The target is a HigA-family addiction module antidote protein from Prevotellaceae, the antitoxin of a toxin–antitoxin pair. Its binding site is largely helical, with an acidic stretch beside a hydrophobic patch.

Target sequence, possibly one domain of the protein: MITLKDVDPNMIANNLTPQHVSAPGYLLADEIAERGITVERFAQLTGIDAESLRGIIDGQAPITPAHAMIFEAALGIRANIWLGLQADYDMQKERSNKSFVERLRSIRKIAAVL

Starting nanobody, numbered sequentially along the chain: EVQLLESGGGEVQPGGSLRLSCAASGFTLSSYRMSWYRQAPGKQREWVSIILPRGFIFYAESVKGRFTISRDNAKNTLYLQMSSLRAEDTAVYYCARIRRGAGLDFGENRVAYWGQGTLVTVKP

The predicted pose of the binder on its target:
Amino acid sequence: MITLKDVDPNMIANNLTPQHVSAPGYLLADEIAERGITVERFAQLTGIDAESLRGIIDGQAPITPAHAMIFEAALGIRANIWLGLQADYDMQKERSNKSFVERLRSIRKIAAVL
Amino acid sequence: EVQLLESGGGEVQPGGSLRLSCAASGFTLSSYRMSWYRQAPGKQREWVSIILPRGFIFYAESVKGRFTISRDNAKNTLYLQMSSLRAEDTAVYYCARIRRGAGLDFGENRVAYWGQGTLVTVKP
Repeated sequence: MITLKDVDPNMIANNLTPQHVSAPGYLLADEIAERGITVERFAQLTGIDAESLRGIIDGQAPITPAHAMIFEAALGIRANIWLGLQADYDMQKERSNKSFVERLRSIRKIAAVL
Repeated sequence: EVQLLESGGGEVQPGGSLRLSCAASGFTLSSYRMSWYRQAPGKQREWVSIILPRGFIFYAESVKGRFTISRDNAKNTLYLQMSSLRAEDTAVYYCARIRRGAGLDFGENRVAYWGQGTLVTVKP
């Protein structure tokens, strides 16, 4: 089995356009679909309410450690894979936030004179 | 009839680049998990990379940072862009359509259809 902790976010982009990392909920949706079950059935099986699952699948809500442990139990994909994917997605979102990037540049200028 | 036809193999110097293509027919490529595998002489066939229908991508550690999988849905074609090639990348490369319900297990027994293979030789 190949784990995603070894996947560099810059390697996920796969064309001539800017690289990006997909929300980890898209992997969840794909795994559920491959197994022929609905989000509603997965909610019943895991005890996670269906709206929370849809939020994760749509990229609107993060995968928490509790989610990752439940997904490992239900799907056999290790919790650290889910959490690593979430971390990569969150980092990509922050890097695309121009005001935050400018703040980081300010911090680097201050640190350079410390 | 499902067919997978690889092309783009050849000889290359260390550090060089090649782009492999896999023309798919008989199915919509973007509806399936599509993968590249390779087999070096005397070795077991090993998984290289996979792209999922929703565009999620995974790489084997040995090719991370050097290979890029992609697809062109209009041409129904899968690609593997290889760069920084090394002698250990010498192998026959195979395009594969992954069986439904295979999960994230990339073993050969999860493959439904194989291409014919294309040889990549990286000179010593």

All structures and binding changes here are computed predictions, not measurements.

At the start, binder Arg33 in CDR1 forms salt bridges with the target's Asp30, Glu31 and Glu34. In CDR2, Leu52 lies against target Asp30, Arg54 against Ala29 and Phe58 against Leu27, while Phe56 covers target Ser22, Pro24, Leu27 and Leu85. In CDR3, the Gly101 backbone hydrogen-bonds to target Glu34, and Leu104 meets target Ile77. Each mutant is made from the template, the best design so far.

## Mutant 1

Phe56Tyr + Phe58Arg ranks worse than the starting design. No reliable pose emerges, so the new contacts are unknown. Both phenylalanines touch target Leu27 in the template, and a hydroxyl and a charge may suit that hydrophobic surface poorly.

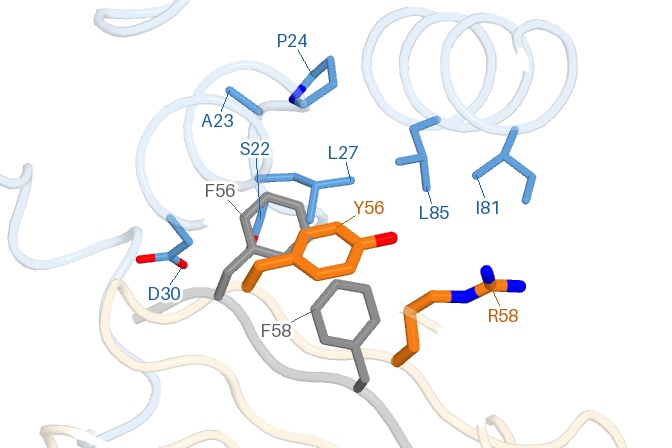
Phe56Tyr + Phe58Arg near target Leu27 and Leu85, with old side chains gray, new ones orange and target residues blue. The close-ups each come from a single predicted structure, whose polar contacts are dashed; only those that persist from model to model count as bonds in the text.

## Mutant 2

Gly55Ala + Phe56Ala leaves predicted binding unchanged, and the template stays. The binder adopts a different pose, with Ala55 grazing target Ser22 and Ala56 meeting target Tyr26 in place of the ring's broad footprint. This suggests that an aromatic side chain is dispensable here.

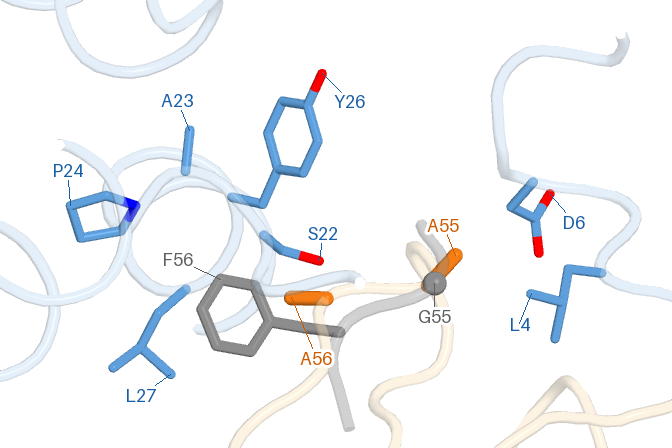
Gly55Ala + Phe56Ala beside target Ser22, Pro24, Tyr26 and Leu27.

## Mutant 3

Arg33Glu + Arg54Gly is expected to reduce affinity. The complex cannot be modelled with confidence. Repulsion is a plausible cause, since glutamate replaces the arginine that pairs with the target's acidic stretch, but the side chain resting on target Ala29 is removed too.

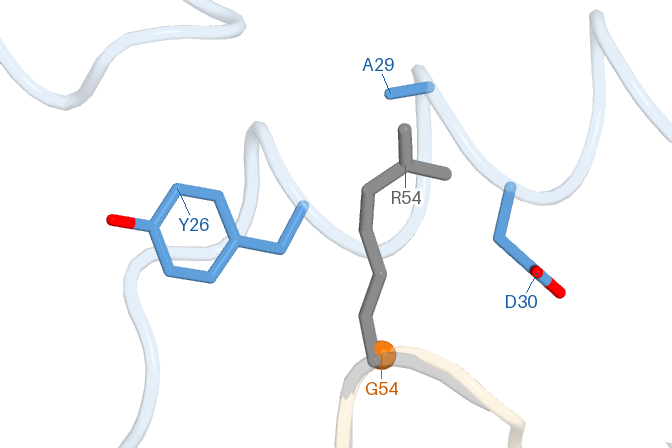
Arg54Gly, laid onto the template's pose, near target Tyr26, Ala29 and Asp30.

## Mutant 4

Arg33Asn + Ile57Leu ranks about level with the template and is not kept. As the pose shifts, the Arg33 salt bridges disappear and binder Leu52 leaves target Asp30, while Leu57 only brushes target Thr17 and Pro18. The contacts do not explain why these losses cost so little.

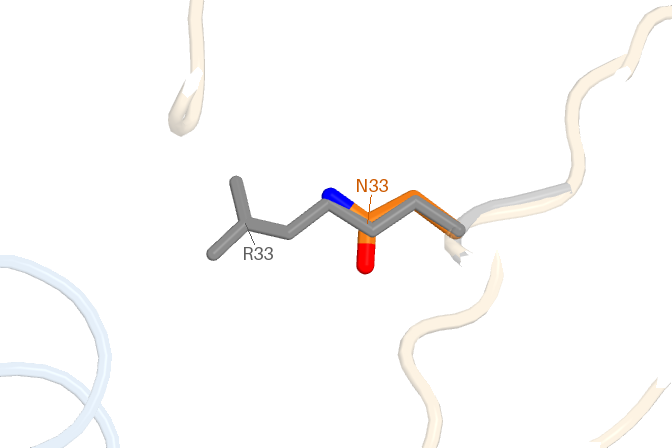
Arg33Asn, with the old binder laid onto the new pose and no target residue close enough to draw.

## Mutant 5

With Arg33Asp + Ile57Thr, predicted binding is reduced. There is no dependable pose to inspect. Binder Ile57 has no steady contact to lose, so the likelier culprit is the acid at position 33, which would face target Asp30, Glu31 and Glu34.

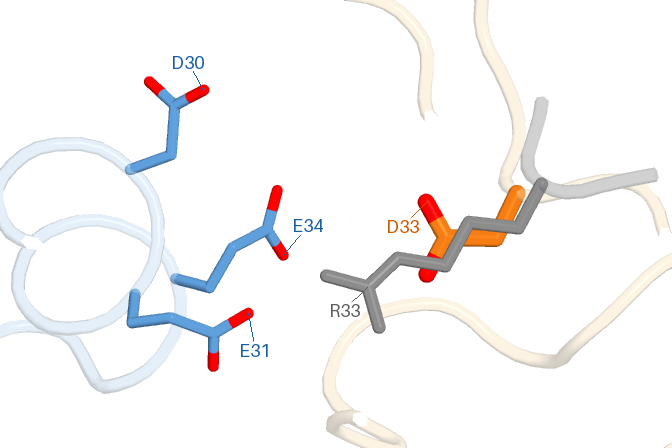
Arg33Asp with target Asp30, Glu31 and Glu34.

## Mutant 6

Arg33Lys + Phe58Ile makes little difference to predicted binding. Lysine keeps the bridges to target Glu31 and Glu34 but not Asp30, and Ile58 loses the ring's contact with target Leu27. A shift brings binder Leu52, Pro53 and Arg100 against target Leu27, Asp30 and Glu34 respectively, perhaps compensating.

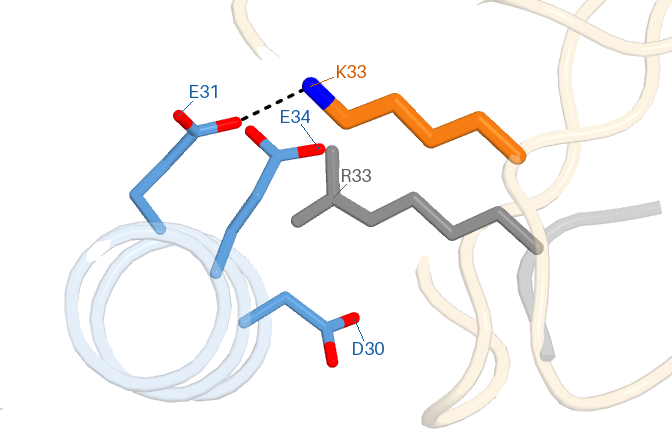
Arg33Lys beside target Asp30, Glu31 and Glu34.

## Mutant 7

Arg54Gly + Tyr59Leu is predicted to bind about as tightly as the template. Position 54 trades packing with target Ala29 for a faint touch on Ser22, and position 59 loses marginal contacts with target Met11 and Ile12. Binder Phe58 slides from target Leu27 to Ile81, while Arg33 and Leu52 lose packing along the acidic stretch. Neither replaced side chain seems essential in this template.

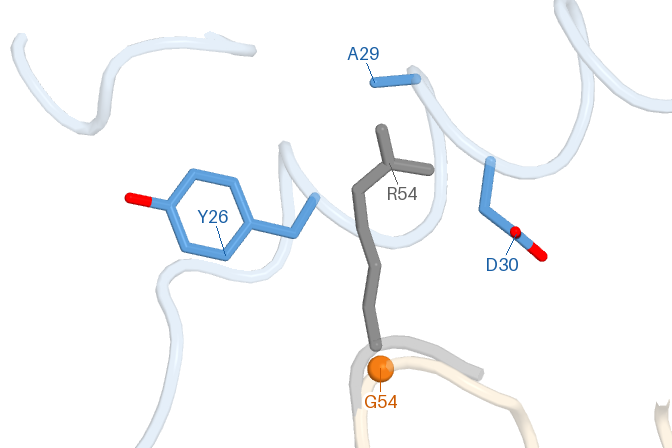
Arg54Gly near target Tyr26, Ala29 and Asp30.

## Mutant 8

Arg33Lys + Gly103Leu + Phe106Met ranks about the same, so the starting design remains the template. Lys33 bridges target Glu31 and Glu34, Leu103 reaches target Leu75 and Gly76, and position 106 still has no steady partner. Binder Arg54 gains target Tyr26, Phe58 moves from target Leu27 to Ile81, and Leu52 leaves target Asp30. Gains and losses appear to cancel.

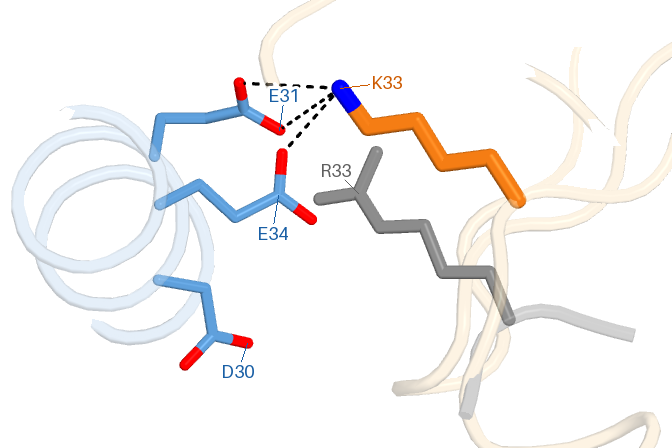
Arg33Lys with the target's Asp30, Glu31 and Glu34.

## Mutant 9

Predicted binding is unchanged by Leu52Met + Arg99Ser, and neither edit is kept. In a shifted pose, methionine only skims target Leu27 and Asp30, where leucine rests firmly on Asp30. Ser99 grazes target Glu34 and replaces an arginine with no steady contact, so little seems gained or lost.

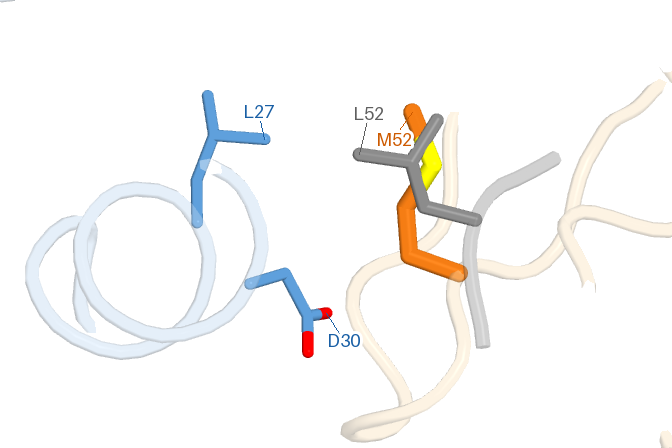
Leu52Met beside target Leu27 and Asp30.

## Mutant 10

Phe56Leu + Gly103Lys improves the modelled interface and becomes the template. Leu56 retains target Ser22 and Leu27 while giving up Pro24 and Leu85. Lys103 lies against target Gly76, whereas glycine only brushes Glu31. With the accompanying shift, binder Arg54 gains target Tyr26 and Arg33 loses its bridge to target Glu34. The smaller side chain may let CDR2 settle better, but neither edit is tested alone.

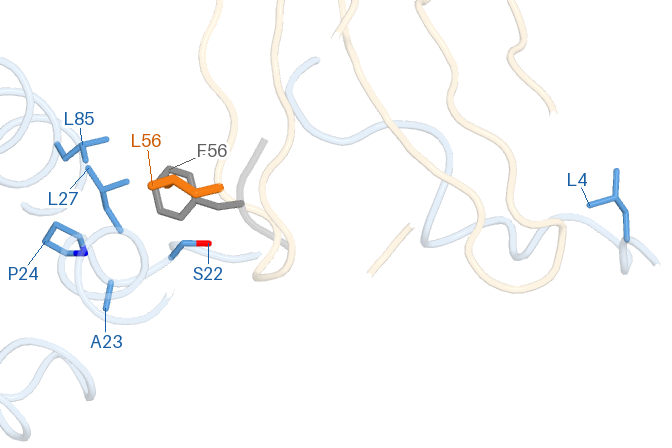
Phe56Leu among target Ser22, Pro24, Leu27 and Leu85.

## Mutant 11

Leu52Val + Arg54Lys is predicted to bind more weakly than the new template, and its pose is uncertain. In the template, Leu52 meets target Asp30 and Arg54 spans target Tyr26 and Ala29. Although both edits are conservative, valine may lack the reach, and lysine the flat guanidinium group, that these contacts use.

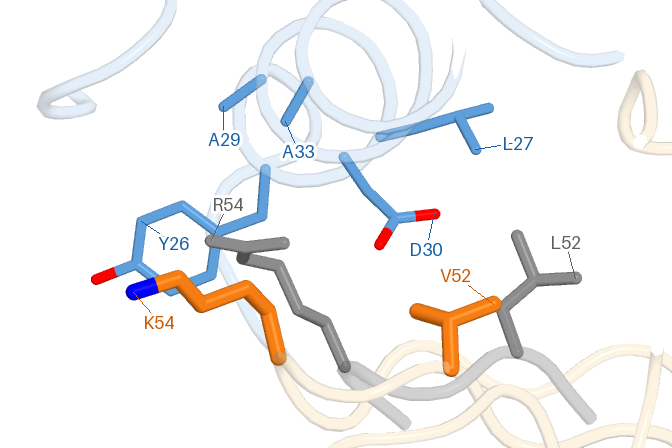
Leu52Val + Arg54Lys near target Tyr26, Leu27, Ala29 and Asp30.

## Mutant 12

Arg33Asn + Ile57Gly ranks far worse, with no trustworthy pose. The edits remove the charge that bridges target Asp30 and Glu31, and a side chain lightly touching target Asn14. Because mutant 4 tolerates Asn33, either this template may depend more on arginine or the flexible glycine may unsettle CDR2.

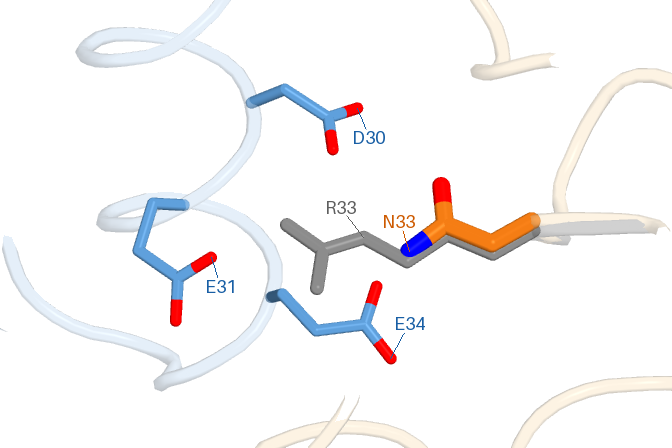
Arg33Asn, laid onto the template's pose, with target Asp30, Glu31 and Glu34.

## Mutant 13

Gly26Arg + Arg33Met + Gly55Asp sharply reduces predicted binding. The binder cannot be placed reliably. Methionine cannot reproduce the salt bridges to target Asp30 and Glu31. Neither binder glycine has a steady target contact, though replacing them could strain the loops, so the blame cannot be assigned to one edit.

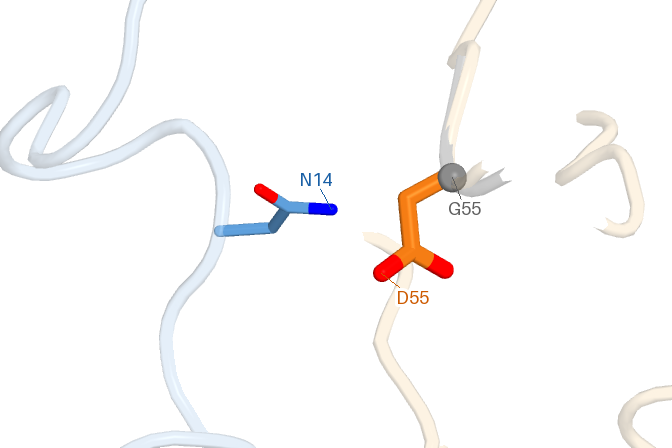
Gly55Asp, laid onto the template's pose, near target Asn14.

## Mutant 14

Leu56Val + Phe58Ile + Ala102Val is expected to enhance affinity greatly, and all three edits pass into the template. Val56 contacts target Tyr26, Leu27 and Leu85, where leucine meets Ser22 and Leu27. Ile58 keeps target Ile81 and Leu85 but releases Leu27, and Val102 only grazes target Glu34.

As the pose shifts, binder Arg33 exchanges its bridge to target Asp30 for one to Glu34, and binder Arg54 takes up Asp30 through packing and a backbone hydrogen bond. Compact, beta-branched side chains may fit the hydrophobic patch better together. Ile58 brings no net gain in mutant 6, so the credit stays with the combination.

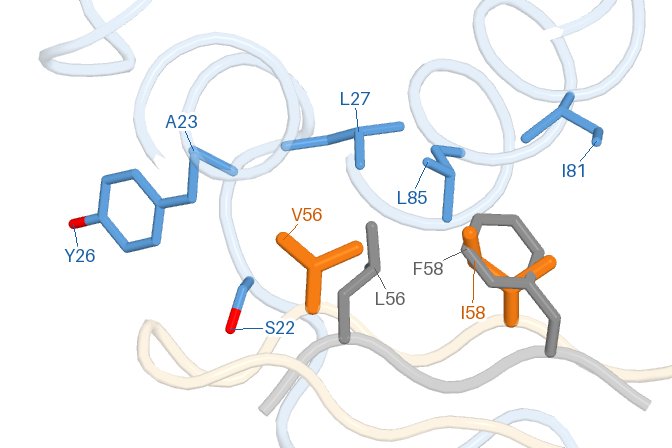
Leu56Val + Phe58Ile with target Tyr26, Leu27, Ile81 and Leu85.

## Mutant 15

Leu52Met + Arg99Ala ranks better and is carried forward as the template. Met52 touches target Leu27 and Asp30 just as leucine does, and position 99 still only brushes target Glu34. The shifted pose even loses binder Leu104's backbone hydrogen bond to target Glu31, so the contacts leave the gain unexplained. The similar pair in mutant 9 is neutral, hinting that context matters.

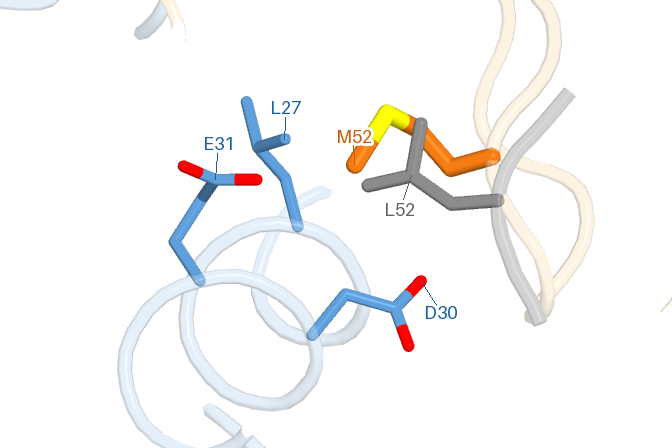
Leu52Met near target Leu27, Asp30 and Glu31.

## Mutant 16

With Val56Met + Ile57Val, the modelled interface deteriorates. Met56 keeps target Leu85 but swaps Tyr26 and Leu27 for Ser22 and Pro24, while position 57 stays marginal. Binder Arg54 loses target Tyr26 and Ala29, and Gly55 loses its backbone hydrogen bond to target Ser22. The longer side chain may displace CDR2, at a cost that new CDR3 contacts with target Leu75 and Ile77 do not repay.

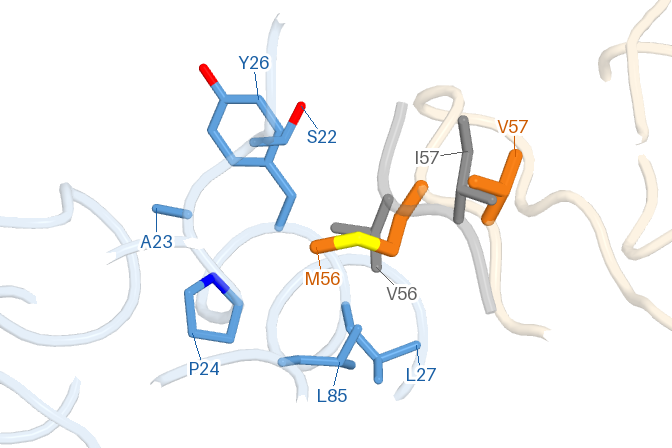
Val56Met + Ile57Val among target Ser22, Pro24, Tyr26, Leu27 and Leu85.

## Mutant 17

Val56Phe + Ile58Phe + Ala99Ser is predicted to bind far more weakly and yields no credible pose. Ala99 hardly touches the target, so suspicion falls on the restored rings. They may be too bulky for the arrangement that valine and isoleucine make with target Tyr26, Leu27, Ile81 and Leu85.

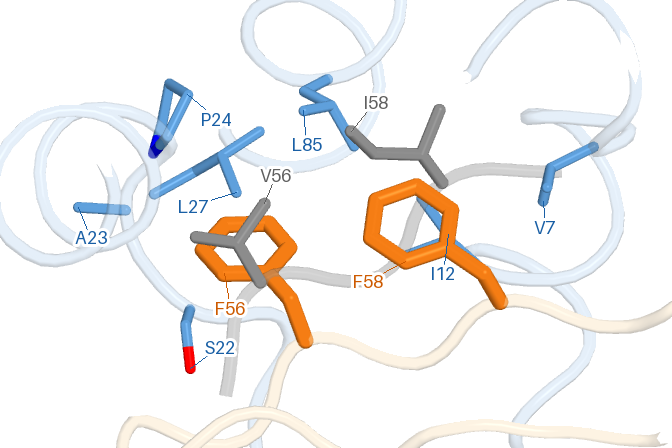
Val56Phe + Ile58Phe near target Ser22, Pro24, Leu27 and Leu85.

## Mutant 18

Pro53His + Gly101Asn ranks worse. His53 keeps proline's packing with target Asp30 and adds hydrogen bonds to Asp30 and Glu34, while Asn101 preserves the backbone bond to target Glu34. Binder Leu104 regains its bond to target Glu31, but Met52 leaves target Asp30 and Arg54 leaves target Ala29. Lost packing, or the loss of proline's rigidity, may outweigh the added bonds.

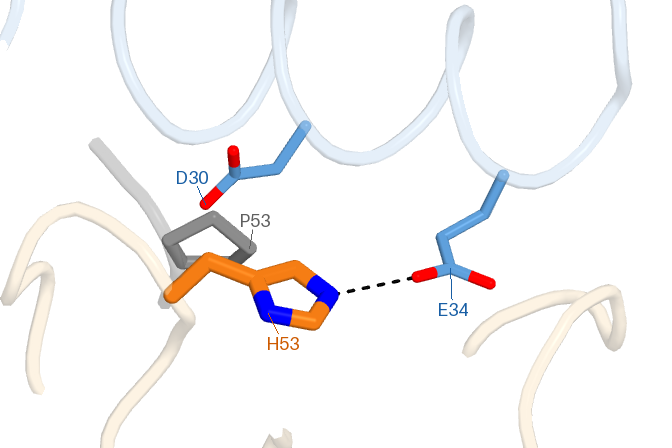
Pro53His beside target Asp30 and Glu34.

## Mutant 19

Pro53Asn + Arg54Tyr + Lys103Tyr is expected to reduce affinity substantially. Asn53 replaces packing against target Asp30 with a backbone hydrogen bond. Tyr54 still touches target Ala29 and Asp30 but loses Tyr26 and the Asp30 salt bridge, which binder Arg33 picks up. Tyr103 engages target Leu75 and Gly76, while binder Gly55 loses its bond to target Ser22. Gains in CDR3 again seem unable to offset a disturbed CDR2.

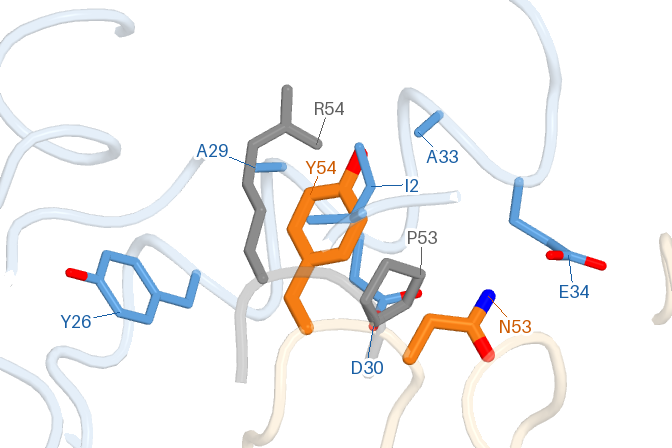
Pro53Asn + Arg54Tyr near target Tyr26, Ala29, Asp30 and Glu34.

## The final design

The best design is mutant 15, which ranks far better than the start and carries Leu52Met + Phe56Val + Phe58Ile + Arg99Ala + Ala102Val + Gly103Lys. Its interface is predicted with confidence.

Final sequence: EVQLLESGGGEVQPGGSLRLSCAASGFTLSSYRMSWYRQAPGKQREWVSIIMPRGVIIYAESVKGRFTISRDNAKNTLYLQMSSLRAEDTAVYYCARIARGVKLDFGENRVAYWGQGTLVTVKP

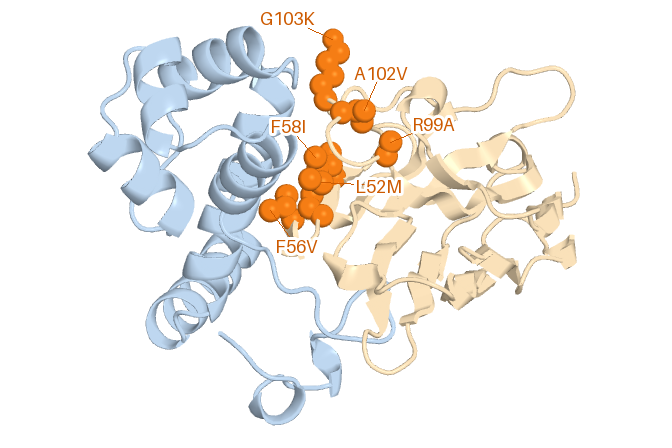
The whole final complex, with the target pale blue, the binder pale orange and side chains that differ from the start as orange spheres.

## What the target wants

The predictions favor compact hydrophobic side chains in CDR2: Val56 against target Tyr26, Leu27 and Leu85, and Ile58 against target Ile81 and Leu85. Beside them, binder Met52 and Pro53 cover target Asp30, Arg54 both bridges that acid and lies along target Tyr26 and Ala29, and the Gly55 backbone bonds to target Ser22.

Along the rest of the acidic stretch they favor positive charge, with binder Arg33 pairing with target Glu31 and Glu34. Lysine is tolerated at position 33 in the starting background. Binder Arg100 and the Gly101 backbone also hold target Glu34. Further support comes from binder Leu104 on target Glu31 and Ile77, Phe106 on target Ile81, and framework Arg19 and Lys64 on target Leu16 and Asp88 respectively.

Although every edit is tested in combination, the predictions argue against acids at binder position 33 and, once CDR2 is refitted, against neutral residues there, bulky side chains at 56 and 58, and replacing Pro53 or Arg54. They favor preserving CDR2 packing over adding hydrogen bonds or CDR3 contacts at its expense.